Side-chain replacements in a nanobody against a TOR-like kinase

The starting design was a 117-residue nanobody set against a mostly helical surface of a serine/threonine-protein kinase TOR-like protein, possibly a single domain of it. All structures and effects described here came from computation, and none from experiment.

Target sequence: MHLLFPALIRLFKVDASVEVRRGAIKILTRLIPCVQVTGHISSLVHHLKLVLDGNKEELRKAAIDALHCLAHALGEDFTIFIPSIHKLMV

Starting nanobody: QVQLAESGGGLVQPGGSLRLSCSASGGFDGIYYFGWYRQAPGKQRELVASILRVLDPATNYADSVKGRFTISRDNVEKRVYLEMNNLKPEDTAVYYCNAYGGRQDYWGQGTQVTVSS

The predicted pose of the binder on its target:
């Protein structure tokens, strides 16, 4: 767990193929409800936002799912990071 | 079940303008992502423009349409628009509205845009 999120983040922000990067984000989305993410929230949000600022539509869709999954898992604590996504969930 | 309906397609001369509209029934407010895609005969469907509800930068455009097309989202009227200006023959295609939310894609039936003299 300690090394899992840094390893996944490296996969979705480097020069890996779109398919590898998309897969890493999808794995992250499946893990968020199953593991403790509190030590990694700022890093996850930052790097998912960088994917949204990019130009790869498949990755952007996957990043949106991951961000909404984080917001759901964190509830009101997520509002510190992206309050507009949290409002969509309610 | 979200249902999407496109309108505003038609025949237009090069340099002309069209405005496509997409309405969503059954869940507009829960949709975080809308996109316009197009498919010309013999080609694969391609992204034209997309818009996120709440994040900045909210919009993304294909290089071939930057500066000519504008996507917008109206949360009051529950519609997404594609304003197409300075149209070219290569813009001829069926244009599809796409909505993405809850790990599901929704697609409209498409509206034909034909740019010809």
């Amino acid at each position: 767990m300690h090394l899992l999120f840094p390893a996944l983040i490296r996969l979705f922000k480097v020069d890996a193929s779109v398919e590898v990067r998309r897969g890493a984000i999808k794995i992250l989305t499946r893990l968020i409800p199953c593991v403790q993410v509190t030590g990694h929230i700022s890093s996850l949000v930052h790097h998912l936002k960088l994917v949204l600022d990019g130009n790869k539509e498949e990755l952007r869709k996957a990043a949106i799912d991951a961000l909404h999954c984080l917001a759901h898992a964190l509830g009101e604590d997520f509002t510190i990071f992206i309050p507009s996504i949290h409002k969509l969930m309610v | 079940q979200v249902q999407l309906a496109e309108s505003g397609g038609g025949l237009v001369q090069p340099g002309g303008s069209l405005r496509l509209s997409c309405s969503a029934s059954g869940g507009f407010d829960g949709i975080y992502y809308f996109g316009w895609y197009r498919q010309a005969p013999g080609k694969q469907r391609e992204l034209v423009a997309s818009i996120l509800r709440v994040l900045d930068p909210a919009t993304n455009y294909a290089d071939s349409v930057k500066g000519r097309f504008t996507i917008s989202r109206d949360n009051v009227e529950k519609r997404v628009y594609l304003e197409m200006n300075n149209l070219k023959p290569e813009d001829t295609a069926v244009y599809y509205c796409n909505a993405y939310g809850g790990r599901q894609d929704y697609w409209g039936q498409g509206t034909q845009v034909t740019v010809s003299s």

Residues are numbered sequentially along each chain, with no antibody numbering scheme. The nanobody's Tyr33, Ser50 and Asn60 hydrogen-bonded to target Glu57, with Leu47 packed alongside, and Ser50 also bonded to target Arg60. In CDR3, Asn98, Tyr100 and Asp105 surrounded target Lys61, and Tyr100 bonded to target Asp65. The nanobody's Tyr32 and Leu52 lay against target Ile64, and its Leu55 against target Leu52 and Ile85. Each mutant was built on, and compared with, the best design so far, called the reference.

The first mutant combined L52F, D56L and Y100K, and their predicted effect was to weaken binding greatly. No reliable pose emerged, so only the old contacts offered clues. Nanobody Leu52 had rested on target Ile64, while Asp56 had no steady partner. Lysine at 100 would put a positive charge where a tyrosine ring had lain along target Lys61, a plausible liability, though the three replacements could not be separated.

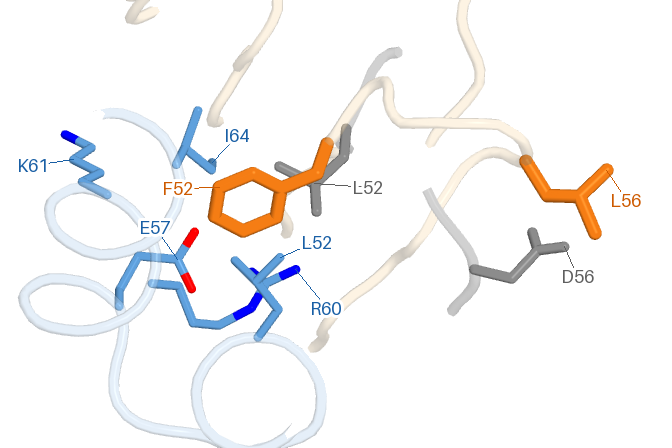
L52F and D56L laid onto the starting pose near target Glu57, Arg60, Lys61 and Ile64, with old side chains gray, new ones orange and target residues blue. Throughout, dashed lines are the polar contacts of just the one model drawn; the description keeps to bonds found in a majority of the models.

With R103G, the nanobody was predicted to bind better. Arg103 in CDR3 had only grazed target Thr29 and Asp65. In the mutant, the backbones of Gly103 and Gly102 hydrogen-bonded to Asp65, and nanobody Tyr32 gained a bond to target His68. Shedding a long, little-used side chain probably let the loop settle against the helix. This mutant became the reference.

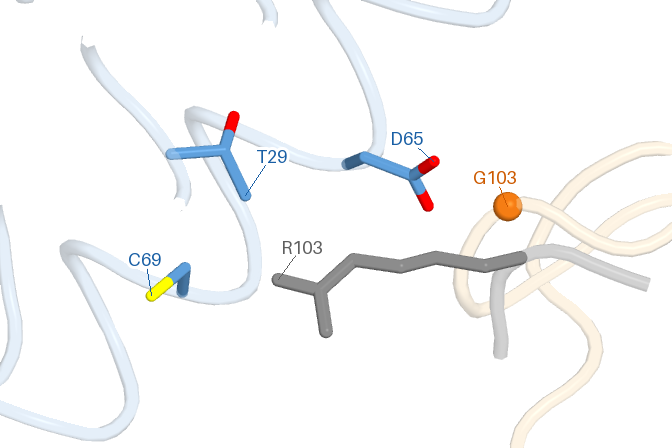
R103G with target Thr29, Asp65 and Cys69.

The mutant carrying L52G, V54T and G103D was expected to bind less avidly than the reference. Gly52 lost the packing on target Ile64, and Thr54 only brushed target Leu88, against which valine had packed. Asp103 kept the backbone bond and formed salt bridges with target Arg22 and Lys26, but sat close to the like charge of Asp65. Lost nonpolar contact and repulsion may together have outweighed the new bridges.

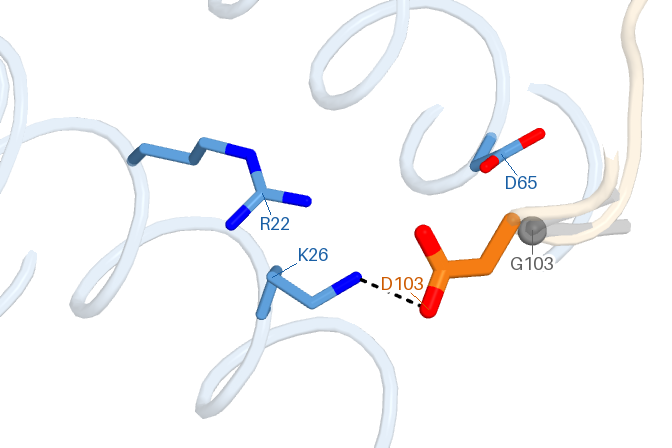
G103D with target Arg22, Lys26 and Asp65.

In the model, D105Y left affinity much lower, and no credible pose was found. Asp105 had formed a salt bridge with target Lys61. Since the replacement came alone, the loss belonged to this position: a bulky neutral ring presumably could not stand in for a compact carboxylate beside the lysine.

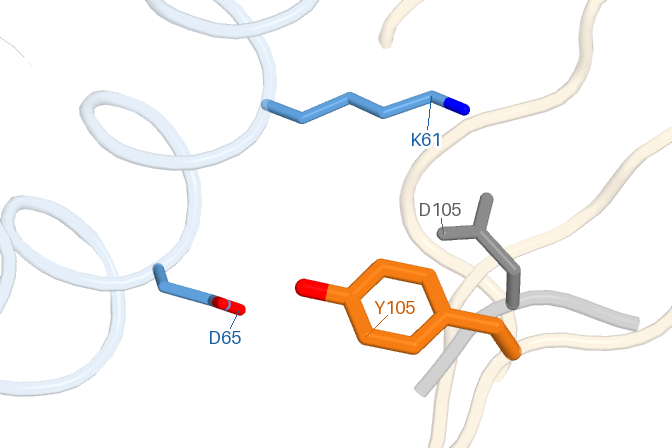
D105Y laid onto the reference pose, with target Lys61 and Asp65.

What Y33K, L52I and G101N did to predicted binding was weaken it sharply, leaving no dependable pose. Tyr33 had bonded to target Glu57 and packed on both Glu57 and Lys61. Lysine might pair with the glutamate, but it lacks the ring and would bring its charge near Lys61. The loss of leucine's fit on target Ile64, or a new side chain at 101 beside target Asp65, could also have contributed.

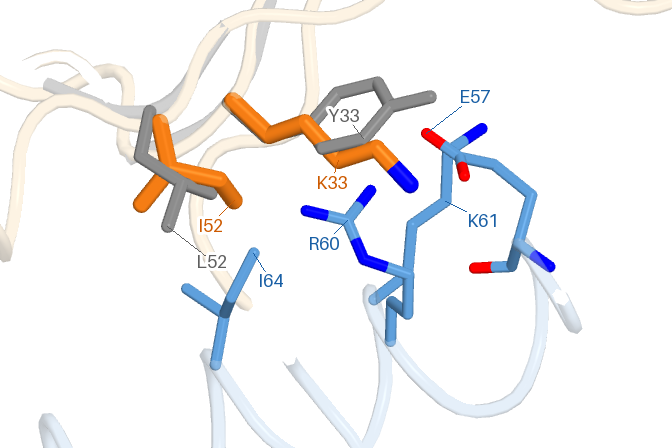
Y33K and L52I laid onto the reference pose, with target Glu57, Arg60, Lys61 and Ile64.

Once G30P, Y32D and V54I were made, the nanobody was computed to bind better. Asp32 kept tyrosine's packing on target Ile64 and His68 and the hydrogen bond to His68, but no longer reached Leu88. Neither Pro30 nor Ile54 made steady contact. Nanobody Leu52 gained packing on target Arg60, and Asn60 on target Asn55, while the backbone bonds from Gly102 and Gly103 disappeared. These exchanges did not clearly explain the gain, although proline may have stiffened CDR1. All three replacements passed into the reference.

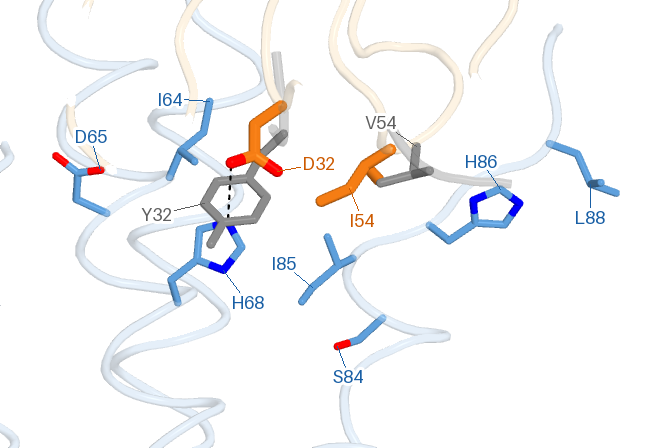
Y32D and V54I with target Ile64, His68, Ile85 and Leu88.

The D32Y, Y33N and T59P mutant was predicted to bind far less avidly than the reference. The pose shifted, and the restored Tyr32 found no steady partner, nor did Pro59. Asn33 still bonded to target Glu57 but packed on Ile64 instead of Glu57 and Lys61, and nanobody Asn98 lost its bond to Lys61. CDR2 picked up contacts with target Leu52 and Ile82, apparently too little to compensate. A hydrogen bond from position 33 thus seemed insufficient to hold the original arrangement.

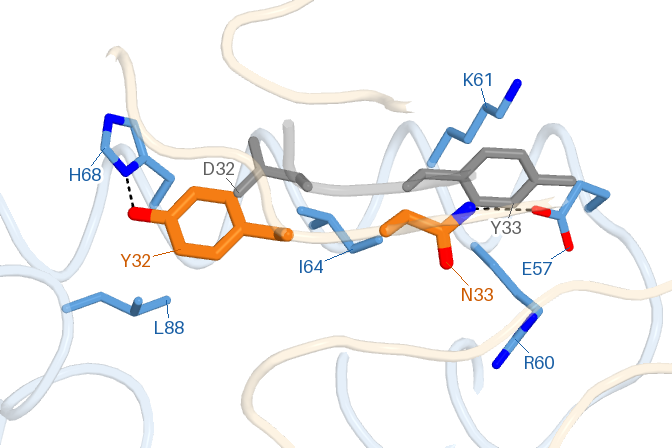
Y33N and D32Y with target Glu57, Lys61, Ile64 and His68.

It appeared from the prediction that I31L, A58R and G102L left affinity higher. Ala58 had offered a backbone hydrogen bond to target Arg60, whereas Arg58 packed on target Leu52 and formed a salt bridge with Asp53. Arginine suits such a spot, having a nonpolar stem and a charged tip. The pose shifted, bringing nanobody Ile54 onto target Leu52, Ile64 and Leu67 and taking Asn60 off target Asn55. Leu31 and Leu102 made no steady contact, so Arg58 was the most visible contributor, though it was never tested alone. This mutant became the reference.

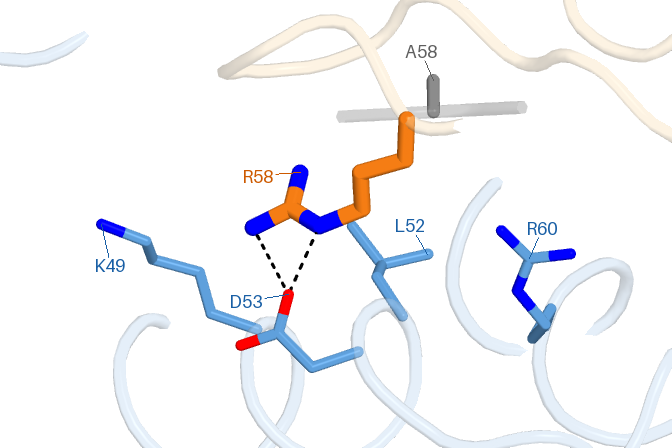
A58R with target Lys49, Leu52, Asp53 and Arg60.

Together, Y33F, S50G and N98G greatly weakened predicted binding, and the model could not place the nanobody with confidence. Each removed a hydrogen-bonding group: Tyr33 had bonded to target Glu57, Ser50 to Glu57 and Arg60, and Asn98 to Lys61. Charged groups are costly to bury without partners, which may be why keeping a ring at 33 was not enough.

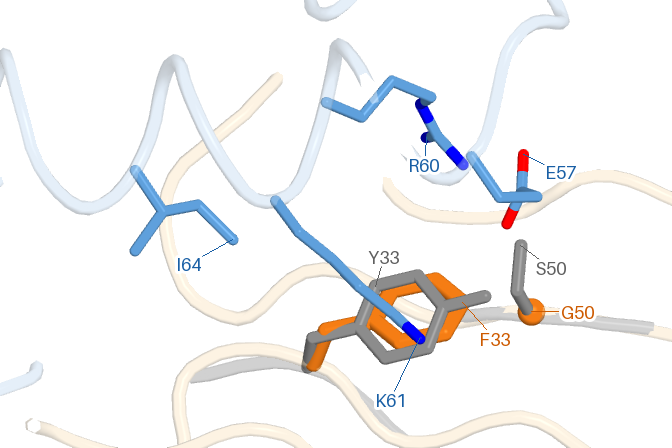
Y33F and S50G laid onto the reference pose, with target Glu57, Arg60, Lys61 and Ile64.

With Q104R, the nanobody was expected to bind about equally well. Neither glutamine nor arginine made steady contact from this CDR3 position, so the added charge seemingly had nothing to act on. The reference kept Gln104.

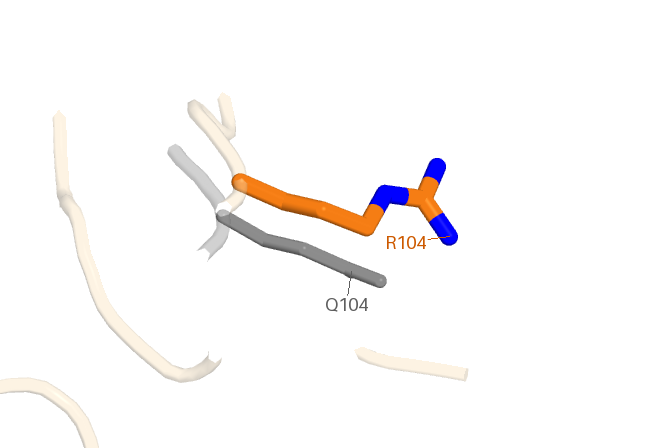
Q104R, with no target residue close enough to be drawn.

The mutant with D29I, Y33W and R58F was modelled as binding much less avidly than the reference. Position 29 stayed out of contact. In a shifted pose, Trp33 packed on target Arg60 and Ile64 with no bond to Glu57, and Phe58 packed on target Lys49 and Leu52 but could not bridge to Asp53. Nanobody Leu47 and Ser50 also lost their hold on Glu57, and Ser50 its bond to Arg60. New contacts from Asn60, Tyr100 and Leu102 apparently did not repay the disrupted polar network.

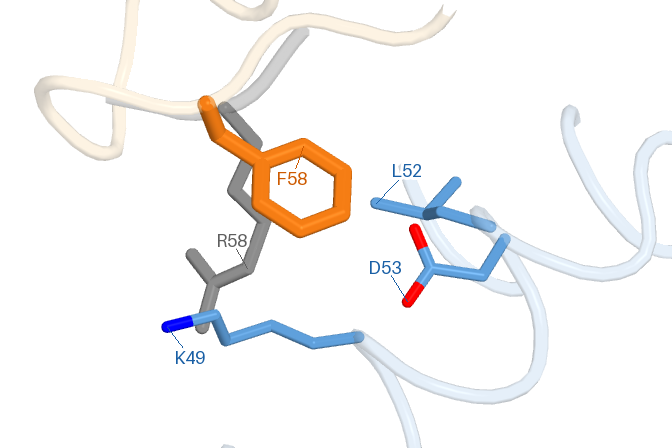
R58F with target Lys49, Leu52 and Asp53, the old nanobody laid onto the new pose.

D29V, S50Y and Y100A left computed affinity far lower, with no trustworthy pose. Asp29 had no steady contact to lose. Tyrosine was probably too large for the place where Ser50 bonded to target Glu57 and Arg60, and alanine at 100 could neither cover target Lys61 nor bond to Asp65. Either might have accounted for the loss.

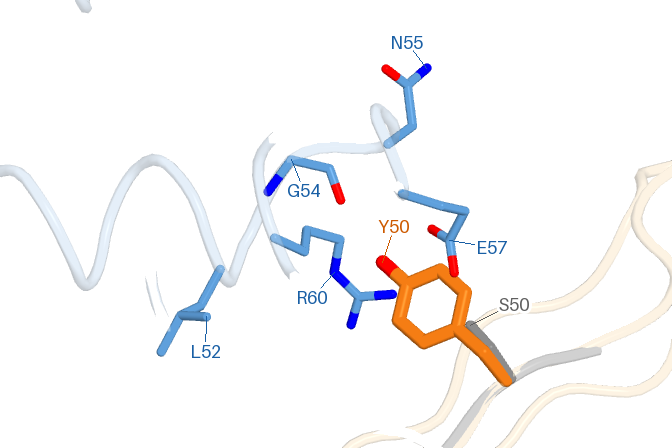
S50Y laid onto the reference pose, with target Asn55, Glu57 and Arg60.

What Y33D did to binding, by prediction, was weaken it severely, and no convincing pose remained. This single replacement showed that position 33 mattered in itself. Aspartate gave up the ring that had packed on target Glu57 and Lys61 and would set a negative charge near Glu57. Since lysine, asparagine, phenylalanine and tryptophan had also appeared in poor mutants, the site probably needed tyrosine's particular pairing of ring and hydroxyl.

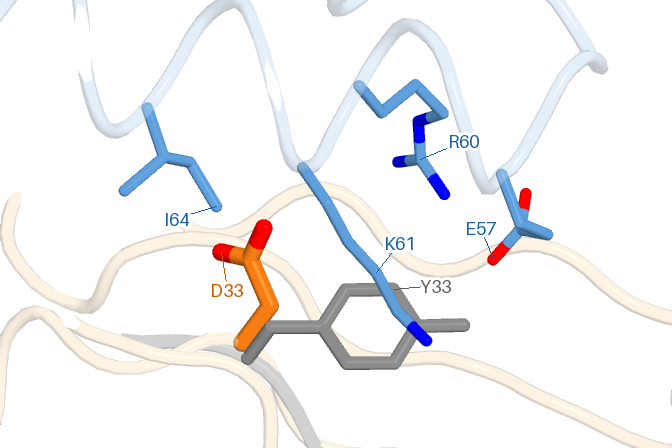
Y33D laid onto the reference pose, with target Glu57, Arg60, Lys61 and Ile64.

When I54L, R58G and Y100V were made, the nanobody was predicted to bind far worse and had no settled pose. Leucine altered the shape that had fitted target Leu52, Ile64 and Leu67, glycine removed the salt bridge to Asp53, and valine lacked the reach and hydroxyl to engage Asp65. With three contacting residues changed at once, none could be singled out.

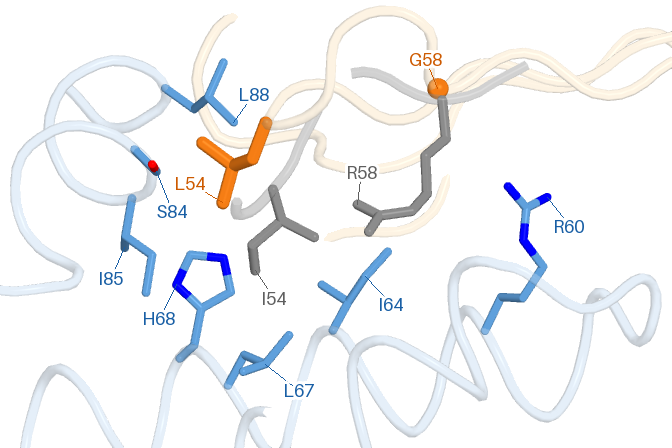
I54L and R58G laid onto the reference pose, with target Arg60, Ile64, Leu67 and Ile85.

The D32Q, L52I and R53T mutant was expected to bind about as well as the reference. Gln32 gave up target His68 but packed on Ile64 and Leu88, Ile52 packed on target Arg60 and Ile64, and position 53 stayed out of contact. Nanobody Ile54 lost target Leu52, while Tyr33, Leu55 and Gly103 gained contacts, and the exchanges seemed to cancel. Tolerance of isoleucine here suggested that L52I had not been the main problem when combined with Y33K and G101N. The reference was unchanged.

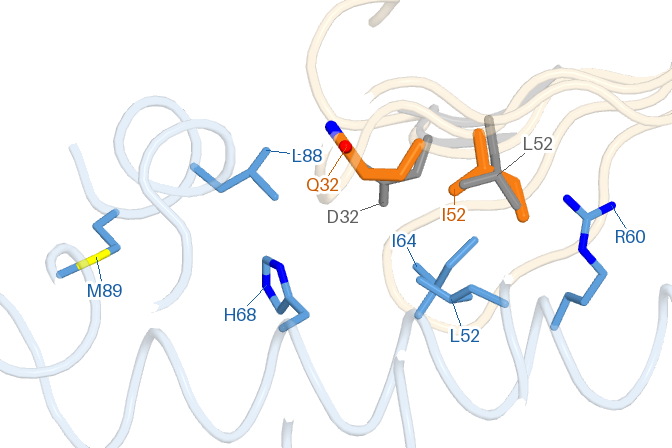
L52I and D32Q with target Leu52, Arg60, Ile64, His68 and Leu88.

Judging by the model, D32S, R53Y and Y100R left affinity much lower, without a reliable pose. Asp32 had engaged target Ile64 and His68, and Arg53 had no steady partner. Arginine at 100, like lysine earlier, would bring positive charge beside target Lys61. Because neutral replacements there had also accompanied large losses, the missing tyrosine was the simpler shared explanation, though it was never isolated.

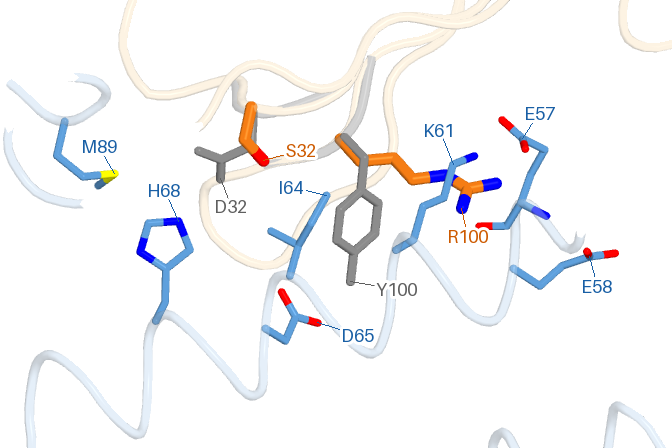
D32S and Y100R laid onto the reference pose, with target Lys61, Ile64, Asp65 and His68.

The best design overall was the one completed by I31L, A58R and G102L, which also carried R103G, G30P, Y32D and V54I. It was predicted to bind far better than the start, with moderate confidence in the modelled interface.

Final nanobody: QVQLAESGGGLVQPGGSLRLSCSASGGFDPLDYFGWYRQAPGKQRELVASILRILDPRTNYADSVKGRFTISRDNVEKRVYLEMNNLKPEDTAVYYCNAYGLGQDYWGQGTQVTVSS

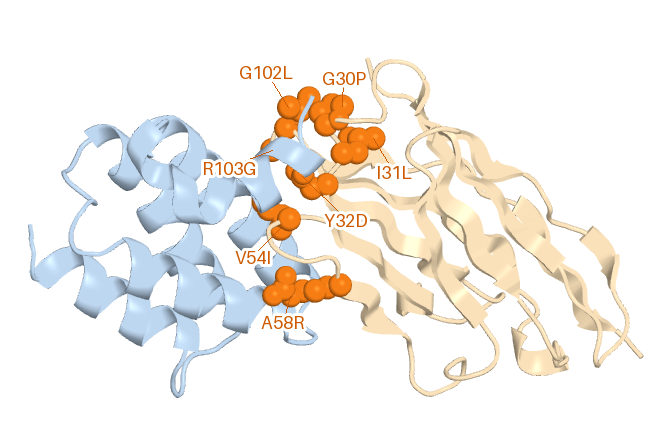
The final complex, with the target pale blue, the nanobody pale orange and side chains that differ from the start as orange spheres.

The predictions favored a binder that satisfied the charged residues of the target's central helix. Target Glu57 and Arg60 called for hydrogen-bonding partners, supplied by Tyr33, a small Ser50 and Asn60, while target Lys61 and Asp65 were served by Asn98, Tyr100 and an acidic Asp105. The evidence was most direct for Tyr33 and Asp105. Around this core, the models favored aliphatic side chains at nanobody positions 52, 54 and 55 against target Leu52, Leu67, Ile64 and Ile85, arginine at 58 toward target Asp53, and glycine at 103. Positions 32, 53 and 104 allowed some variation. The changes to avoid were replacing either core tyrosine, losing the carboxylate at 105, crowding or stripping the polar groups around Glu57, and placing like charges side by side, since new contacts at the edges did not make up for a disturbed center.